Biochemist: A tryptophan sits in a loop at this site on the target, a bacterial (Fe-S)-binding protein. Our starting point is a helical minibinder.

Target: MEYRKKIVLRFSSRTWDKPLVYRLAREFNLQFNILKAIILPRQEGLMVMELAGTEEDYHRGVEYLLSKGVSVEPIESDIMRDEEQCVHCGACTAVCPTGALHVDRESMEVLFDPERCVACELCLKTCPTRAMRASF

Starting binder: SSLARKFQAAGELIERLGRKYPMLAFMAAVVLIQIARAGGSEEALQDLLDALEAFDRGEISPQEFAERLLEIYRQVREEEEAQ

Predicted complex (target, then binder):
């Protein structure tokens, strides 16, 4: 039975370990599918990846990633904006790590580009009108 | 063989990359493994080497490099699915 999950990986400046990917492929027998990769300041990065294998192998692989200092967050929902509630205050743009939420300098409106979104959910807590929502 | 030397060269460049750009090194390593799993396409491996060398020499930005890695990855997957 195939266990398949999308995850967000966050890499800090000192999280590289050469055998990491090698072990994911050979010891944990995981298939991986790179969906998105976003460069962050200070040589950090966010990657959206799909991992597939047995449930046991998935959990062992995630545990290994965590042990190597890679932050792992499952993606369980899409992020959406309720356009009627958005007042374009810009608070979400300060926390969005990818620029999916950004201010259009011509209109001064906040734009949301779902294709750049990594579903980190940081904007949900920040939005004063609760316009940013997780869809089930 | 020529192919084996290219794999070794890619591995060495990825190791250097990881000291500064851990996510990009992880991503490049995933691409390298997928090339090997798909039968070791020399074209895909050369594309990866070209991207690694261009980035190592400072000729392309980190974002440009990430985009090239994704393109190579997608091409290898498409070729594997067609077989």
């Amino acid at each position: 039975m195939e266990y398949r999950k999308k995850i967000v990986l966050r890499f800090s400046s000192r999280t590289w370990d050469k055998p990491l990917v090698y072990r994911l492929a050979r010891e944990f027998n995981l298939q991986f599918n790179i969906l998105k990769a976003i460069i962050l300041p200070r040589q950090e990065g966010l990657m959206v990846m799909e991992l597939a294998g047995t449930e046991e192998d998935y959990h062992r692989g995630v545990e290994y990633l965590l042990s190597k200092g890679v932050s792992v967050e499952p993606i369980e929902s899409d992020i959406m904006r309720d356009e009627e509630q958005c007042v374009h205050c810009g608070a979400c743009t300060a926390v969005c790590p990818t620029g999916a939420l950004h201010v259009d300098r011509e209109s001064m409106e906040v734009l949301f580009d779902p294709e750049r979104c990594v579903a980190c959910e940081l904007c949900l807590k920040t939005c004063p009108t609760r316009a940013m929502r997780a869809s089930f | 063989s020529s192919l084996a030397r290219k794999f070794q060269a890619a591995g060495e460049l990825i190791e250097r990359l990881g000291r500064k750009y851990p996510m990009l090194a992880f991503m490049a390593a995933v691409v390298l493994i997928q090339i090997a799993r798909a039968g070791g396409s020399e074209e895909a491996l050369q594309d990866l080497l070209d991207a690694l060398e261009a980035f190592d020499r400072g000729e392309i930005s980190p974002q440009e490099f990430a985009e090239r890695l994704l393109e190579i990855y997608r091409q290898v997957r498409e070729e594997e699915e067609a077989q």

Structural biologist: That is the target's Trp16, beside a largely hydrophobic surface of strands and helix. Every structure and binding effect we discuss is computed, not measured.

Biochemist: Does Y73H in the binder loosen its hold on the target?

Structural biologist: No, the predicted hold is firmer. On helix 4, histidine keeps tyrosine's packing against the target's Asn33 and Ile34, but its hydrogen bond goes to the backbone of Ile34 instead of Phe32. The shorter ring may suit this strand better. This mutant becomes the current lead.

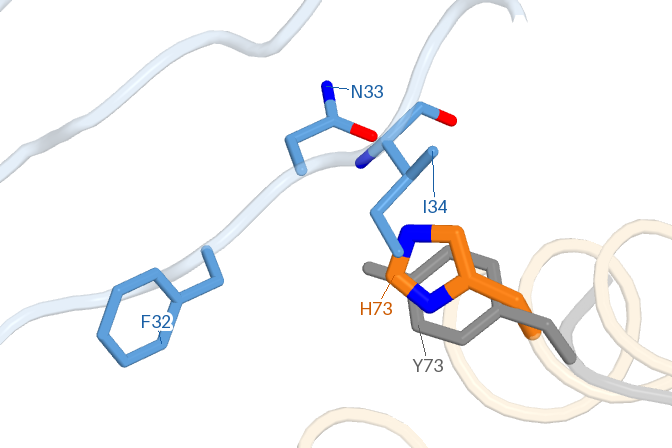
Y73H near the target's Phe32, Asn33 and Ile34, with the old side chain gray, the new one orange and target residues blue. The close-ups each come from a single predicted structure, whose polar contacts are dashed; some don't hold up in repeat predictions, and the text doesn't count them.

Biochemist: Quick check on A66V: gain, loss or wash?

Structural biologist: A predicted gain, so it carries forward. Both side chains, on helix 4, touch the target's Ile39, and valine probably offers it more hydrophobic surface.

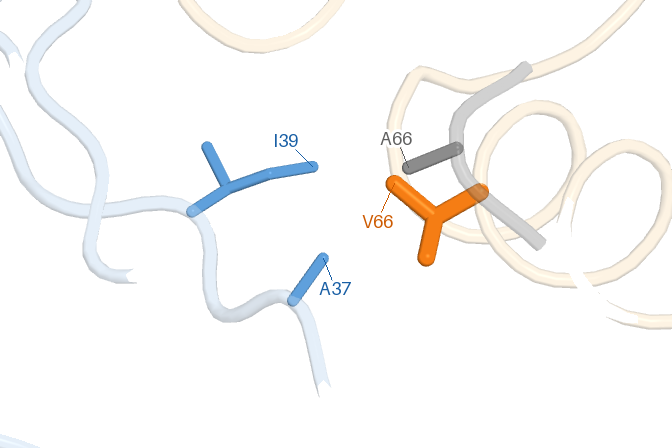
A66V beside the target's Ala37 and Ile39.

Biochemist: Would V66Y help or hurt?

Structural biologist: Hurt badly, by prediction. Tyrosine leaves the target's Ile39 to pack and hydrogen-bond at Ala37, which loses contact with the binder's Met27. The ring seems too bulky, and valine stays.

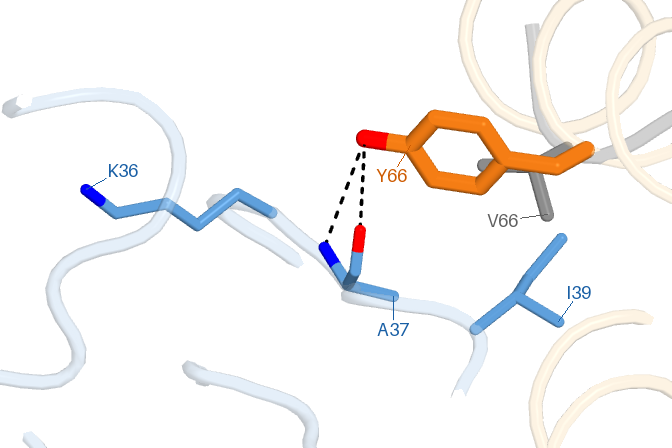
V66Y with the target's Lys36, Ala37 and Ile39.

Biochemist: With P22F, would the complex be more or less stable?

Structural biologist: About equally stable in the model. Proline, starting helix 2, touches the target's Ser13 and Trp16. Phenylalanine keeps Trp16 and reaches Phe11, Leu20, Lys68 and Val70, without evident benefit. Proline stays.

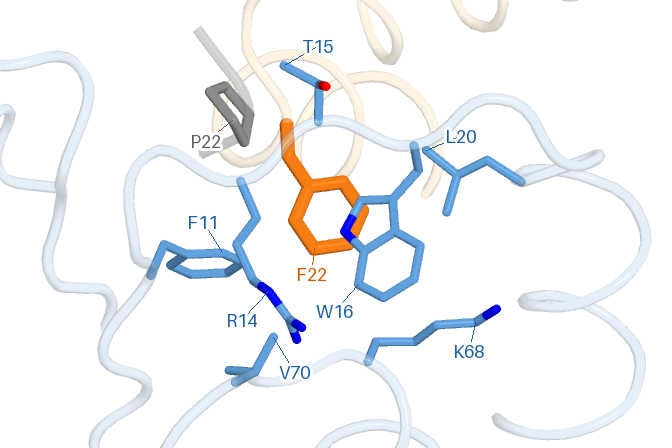
P22F near the target's Phe11, Trp16 and Leu20.

Biochemist: Does Y21N weaken the hold?

Structural biologist: No, the predicted hold hardly changes. This loop tyrosine rests on the target's Gln43, which asparagine only grazes, so that contact appears dispensable. The current lead stands.

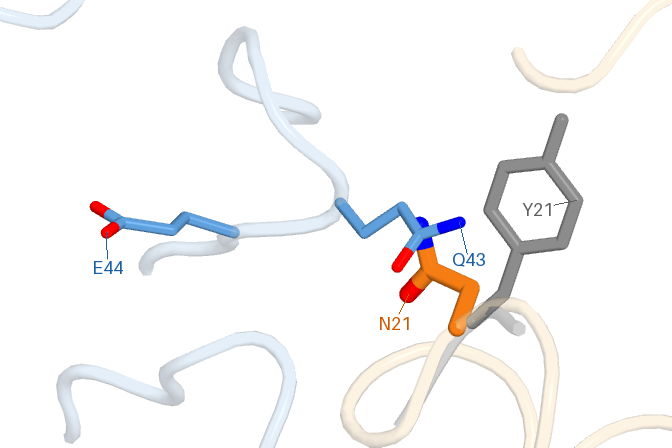
Y21N beside the target's Gln43 and Glu44.

Biochemist: M23N: gain, loss or wash?

Structural biologist: A large predicted loss. From helix 2, methionine lies against the target's Phe11, Ala37, Ile39, Gly45, Leu46 and Met47. Asparagine keeps only Phe11 and Gly45, and is probably too short and polar for this greasy pocket.

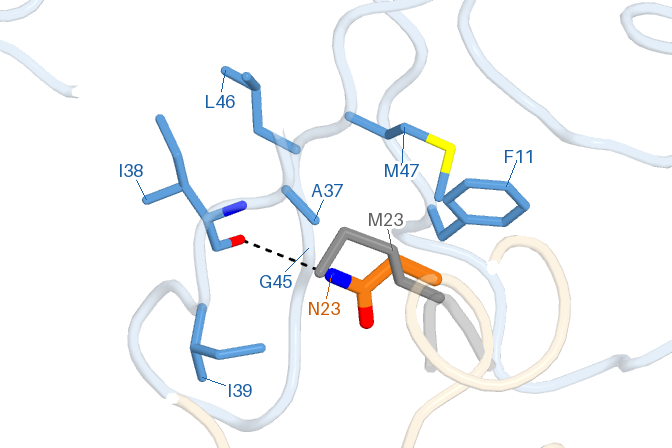
M23N among the target's Phe11, Ile39, Gly45 and Met47.

Biochemist: Does M27W help or hurt?

Structural biologist: It is predicted to hurt severely. One helical turn along, methionine fits against the target's Ile34, Ala37 and Met47. With tryptophan, no reliable bound arrangement emerges, perhaps because the rigid rings lack room.

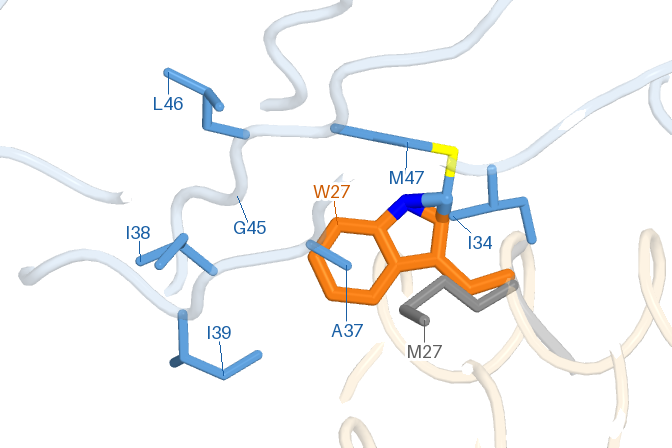
M27W near the target's Ile34, Ala37 and Met47.

Biochemist: Would V30R make the complex more or less stable?

Structural biologist: Far less stable, by prediction. Valine, also on helix 2, meets the target's Val21, Phe32 and Ile34. The mutant's placement is uncertain, but burying a long, charged side chain there would likely be costly.

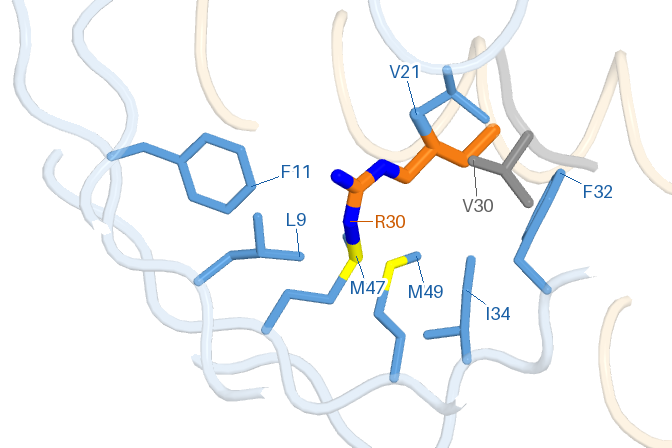
V30R near the target's Val21, Phe32 and Ile34.

Biochemist: Does P22S reduce the hold?

Structural biologist: No, the modelled hold is about the same. Serine keeps the target's Trp16 and trades Ser13 packing for a hydrogen bond to the Ser12 backbone. The position looks tolerant, and proline remains.

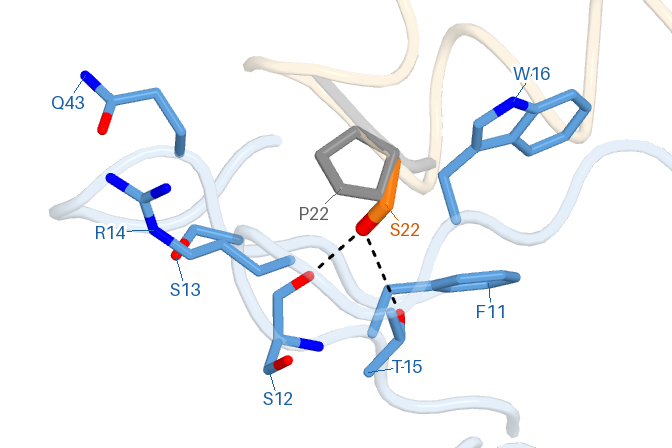
P22S beside the target's Ser12, Ser13 and Trp16.

Biochemist: Is M23S a gain, a loss or a wash?

Structural biologist: A heavy predicted loss. Like asparagine, serine reaches only the target's Phe11 and Gly45, presumably leaving much of methionine's pocket empty.

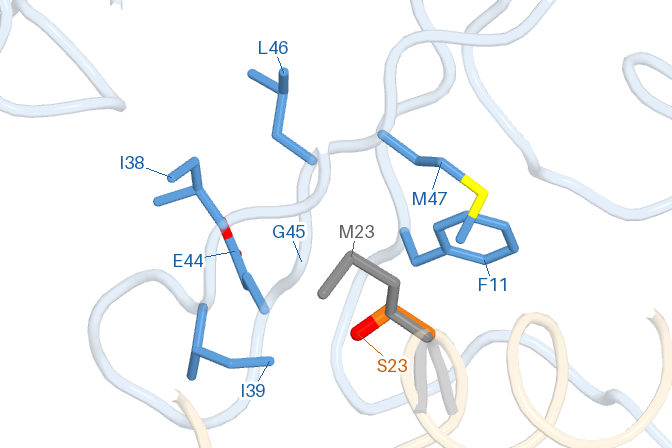
M23S among the target's Phe11, Gly45 and Met47.

Biochemist: Would M23F help or hurt?

Structural biologist: Help, the prediction says. Phenylalanine keeps methionine's partners and adds the target's Ile38, apparently filling the pocket better. Elsewhere, the binder's Ile14, Pro22 and Ala25 stop packing on the target's Trp16. Ile14 now meets the target's Val21, while the binder's Glu15 touches Pro19 and hydrogen-bonds to the Leu20 backbone. This is now the current lead.

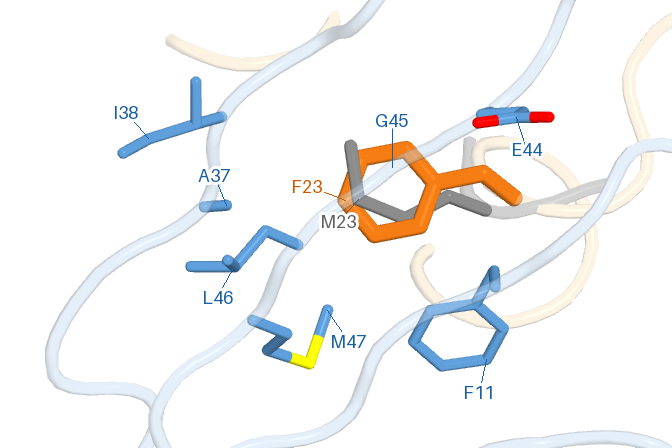
M23F among the target's Phe11, Ala37, Ile38 and Met47.

Biochemist: With H73E, is the complex more or less stable?

Structural biologist: Much less stable in the model. Glutamate keeps the hydrogen bond to the target's Ile34 backbone but loses the packing on Asn33 and Ile34, so the bond alone seems insufficient. The binder's Ile14 and Glu15 also lose their new contacts.

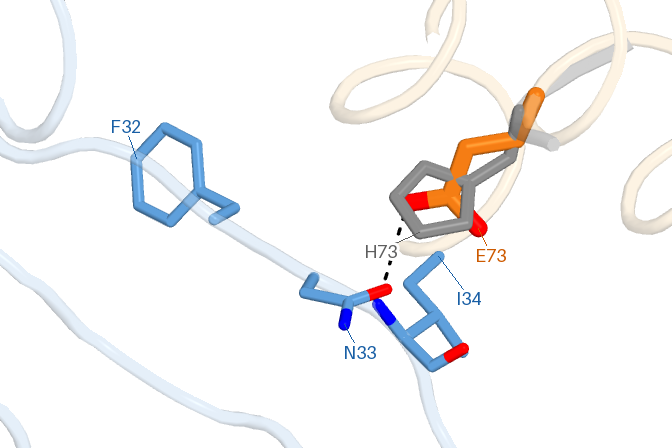
H73E beside the target's Asn33 and Ile34.

Biochemist: Does R77Y loosen the hold?

Structural biologist: Yes, the predicted hold drops sharply. Arginine on helix 4 lies against the target's Asn33, whereas tyrosine finds no lasting partner. Reaching that polar residue may take a long, flexible side chain.

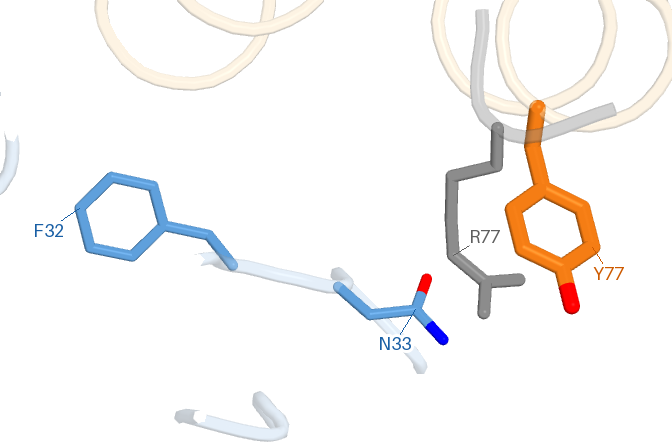
R77Y near the target's Phe32 and Asn33.

Biochemist: And F23I: gain, loss or wash?

Structural biologist: A predicted loss. Isoleucine retains much of the pocket but misses the target's Ala37 and Ile38. Being hydrophobic helps, it seems, but reach matters too.

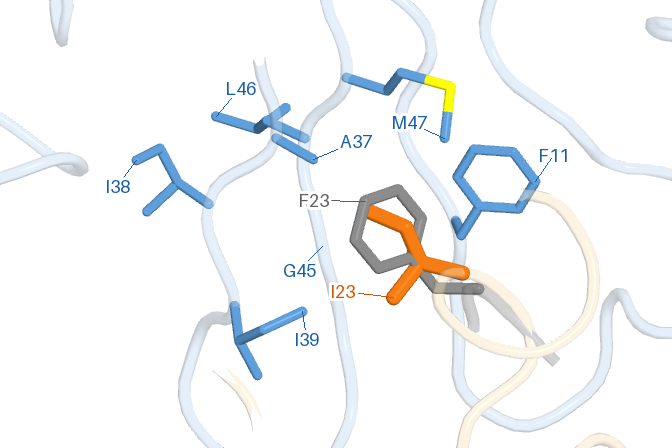
F23I among the target's Phe11, Ala37, Ile38 and Ile39.

Biochemist: Would Q63V help or hurt?

Structural biologist: Hurt considerably, by prediction. Glutamine on helix 4 packs against the target's Ile39, which the shorter valine scarcely reaches. The binder's Pro22 also loses its backbone hydrogen bond to the target's Trp16. These changes don't clearly explain so large a drop.

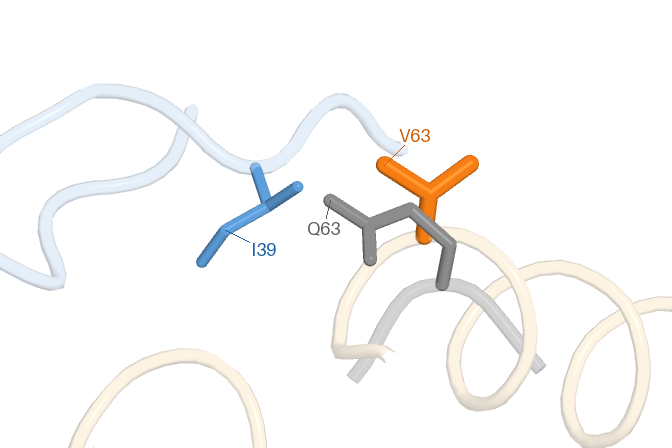
Q63V beside the target's Ile39.

Biochemist: Would R37Q leave the complex more or less stable?

Structural biologist: Far less stable, as computed. From helix 2, arginine hydrogen-bonds to the backbone of the target's Ala25, Phe28 and Leu30, where a helix gives way to a loop. Glutamine only brushes Ala25 and Leu30, probably lacking the length and multiple donors to engage those carbonyls.

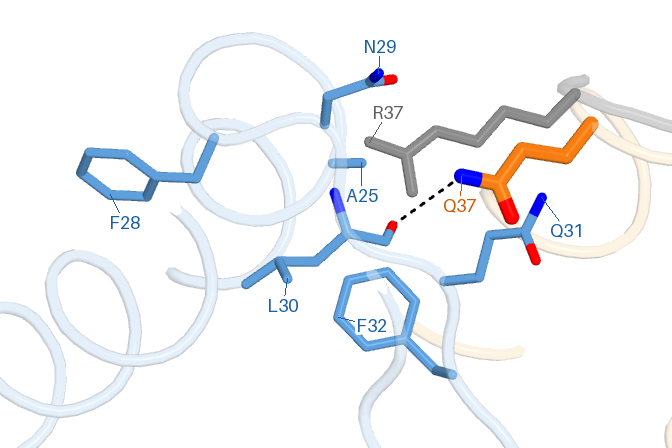
R37Q near the target's Ala25, Phe28 and Leu30.

Biochemist: Does L70F weaken the hold?

Structural biologist: Yes, the predicted hold is reduced. On helix 4, phenylalanine keeps leucine's contact with the target's Ile34 and adds Leu35, yet the binder's distant Glu15 loses the target's Pro19 and Leu20 backbone. The extra bulk may shift the binder.

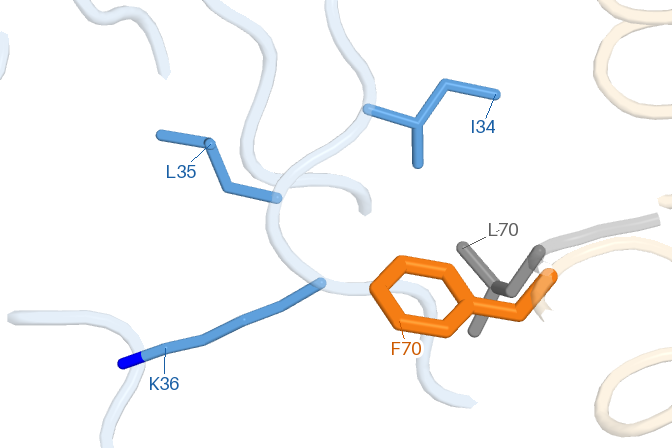
L70F beside the target's Ile34 and Leu35.

Biochemist: Quick check on H73F: gain, loss or wash?

Structural biologist: A predicted loss. Phenylalanine still packs on the target's Asn33 and Ile34 but cannot make histidine's hydrogen bond, and the binder's Arg37 loses some backbone bonds too. Alongside glutamate, this suggests the position needs both packing and bonding.

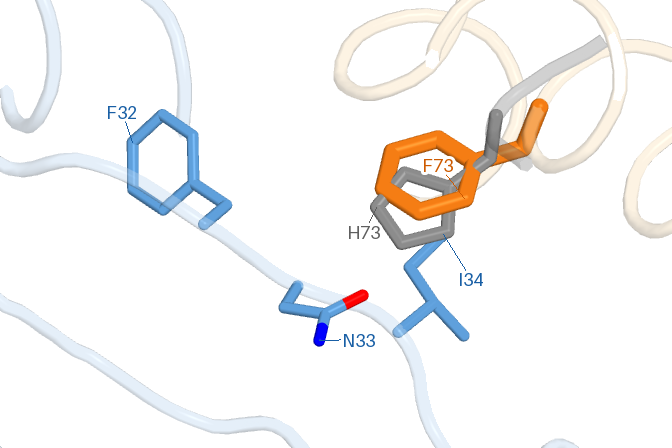
H73F beside the target's Asn33 and Ile34.

Biochemist: Does F23A help or hurt?

Structural biologist: It is predicted to hurt greatly. Alanine touches only the target's Phe11 and Gly45. Since it is nonpolar, lost volume probably explains much of the asparagine and serine results too.

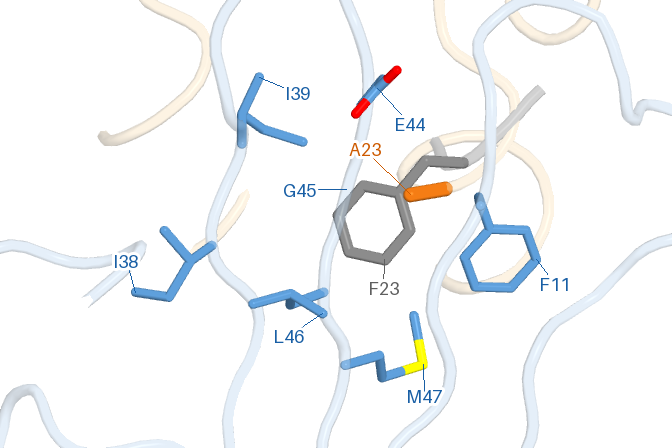
F23A among the target's Phe11, Gly45 and Met47.

Biochemist: Which design comes out best overall?

Structural biologist: The one carrying Y73H, A66V and M23F. It is predicted to bind far better than the start, with a confidently modelled interface.

Final binder: SSLARKFQAAGELIERLGRKYPFLAFMAAVVLIQIARAGGSEEALQDLLDALEAFDRGEISPQEFVERLLEIHRQVREEEEAQ

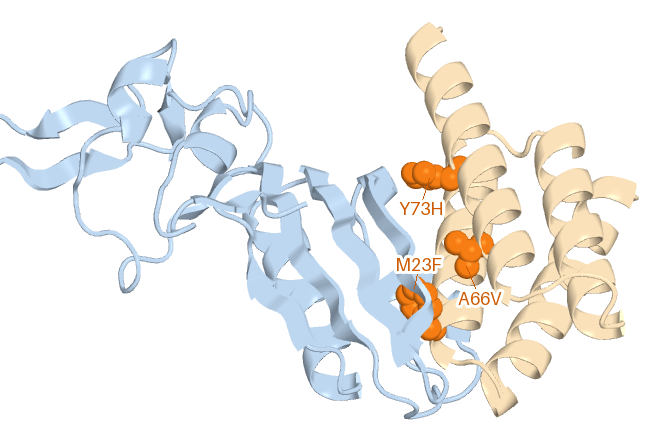
The final complex, with the target pale blue, the binder pale orange and the side chains that differ from the start as orange spheres.

Biochemist: So what does this target want from a binder?

Structural biologist: The predictions favor a closely fitted hydrophobic center on helix 2. Binder position 23 needs a large nonpolar side chain, with phenylalanine the best tried, in the pocket by the target's Phe11 and Met47. The binder's Met27 and Val30 extend that surface, as does Phe26, though no edit tests it.

On helix 4, they favor valine at 66 and glutamine at 63 against the target's Ile39, and leucine at 70 against Ile34. Histidine at 73 supplies a ring and a backbone hydrogen bond together. Arginine is preferred at 77, for the target's Asn33, and at 37, for the backbone around Ala25 to Leu30.

Binder positions 21 and 22 tolerate the changes tried. The predictions argue against small residues at 23, bulky rings at 27, 66 or 70, arginine at 30 and glutamate at 73.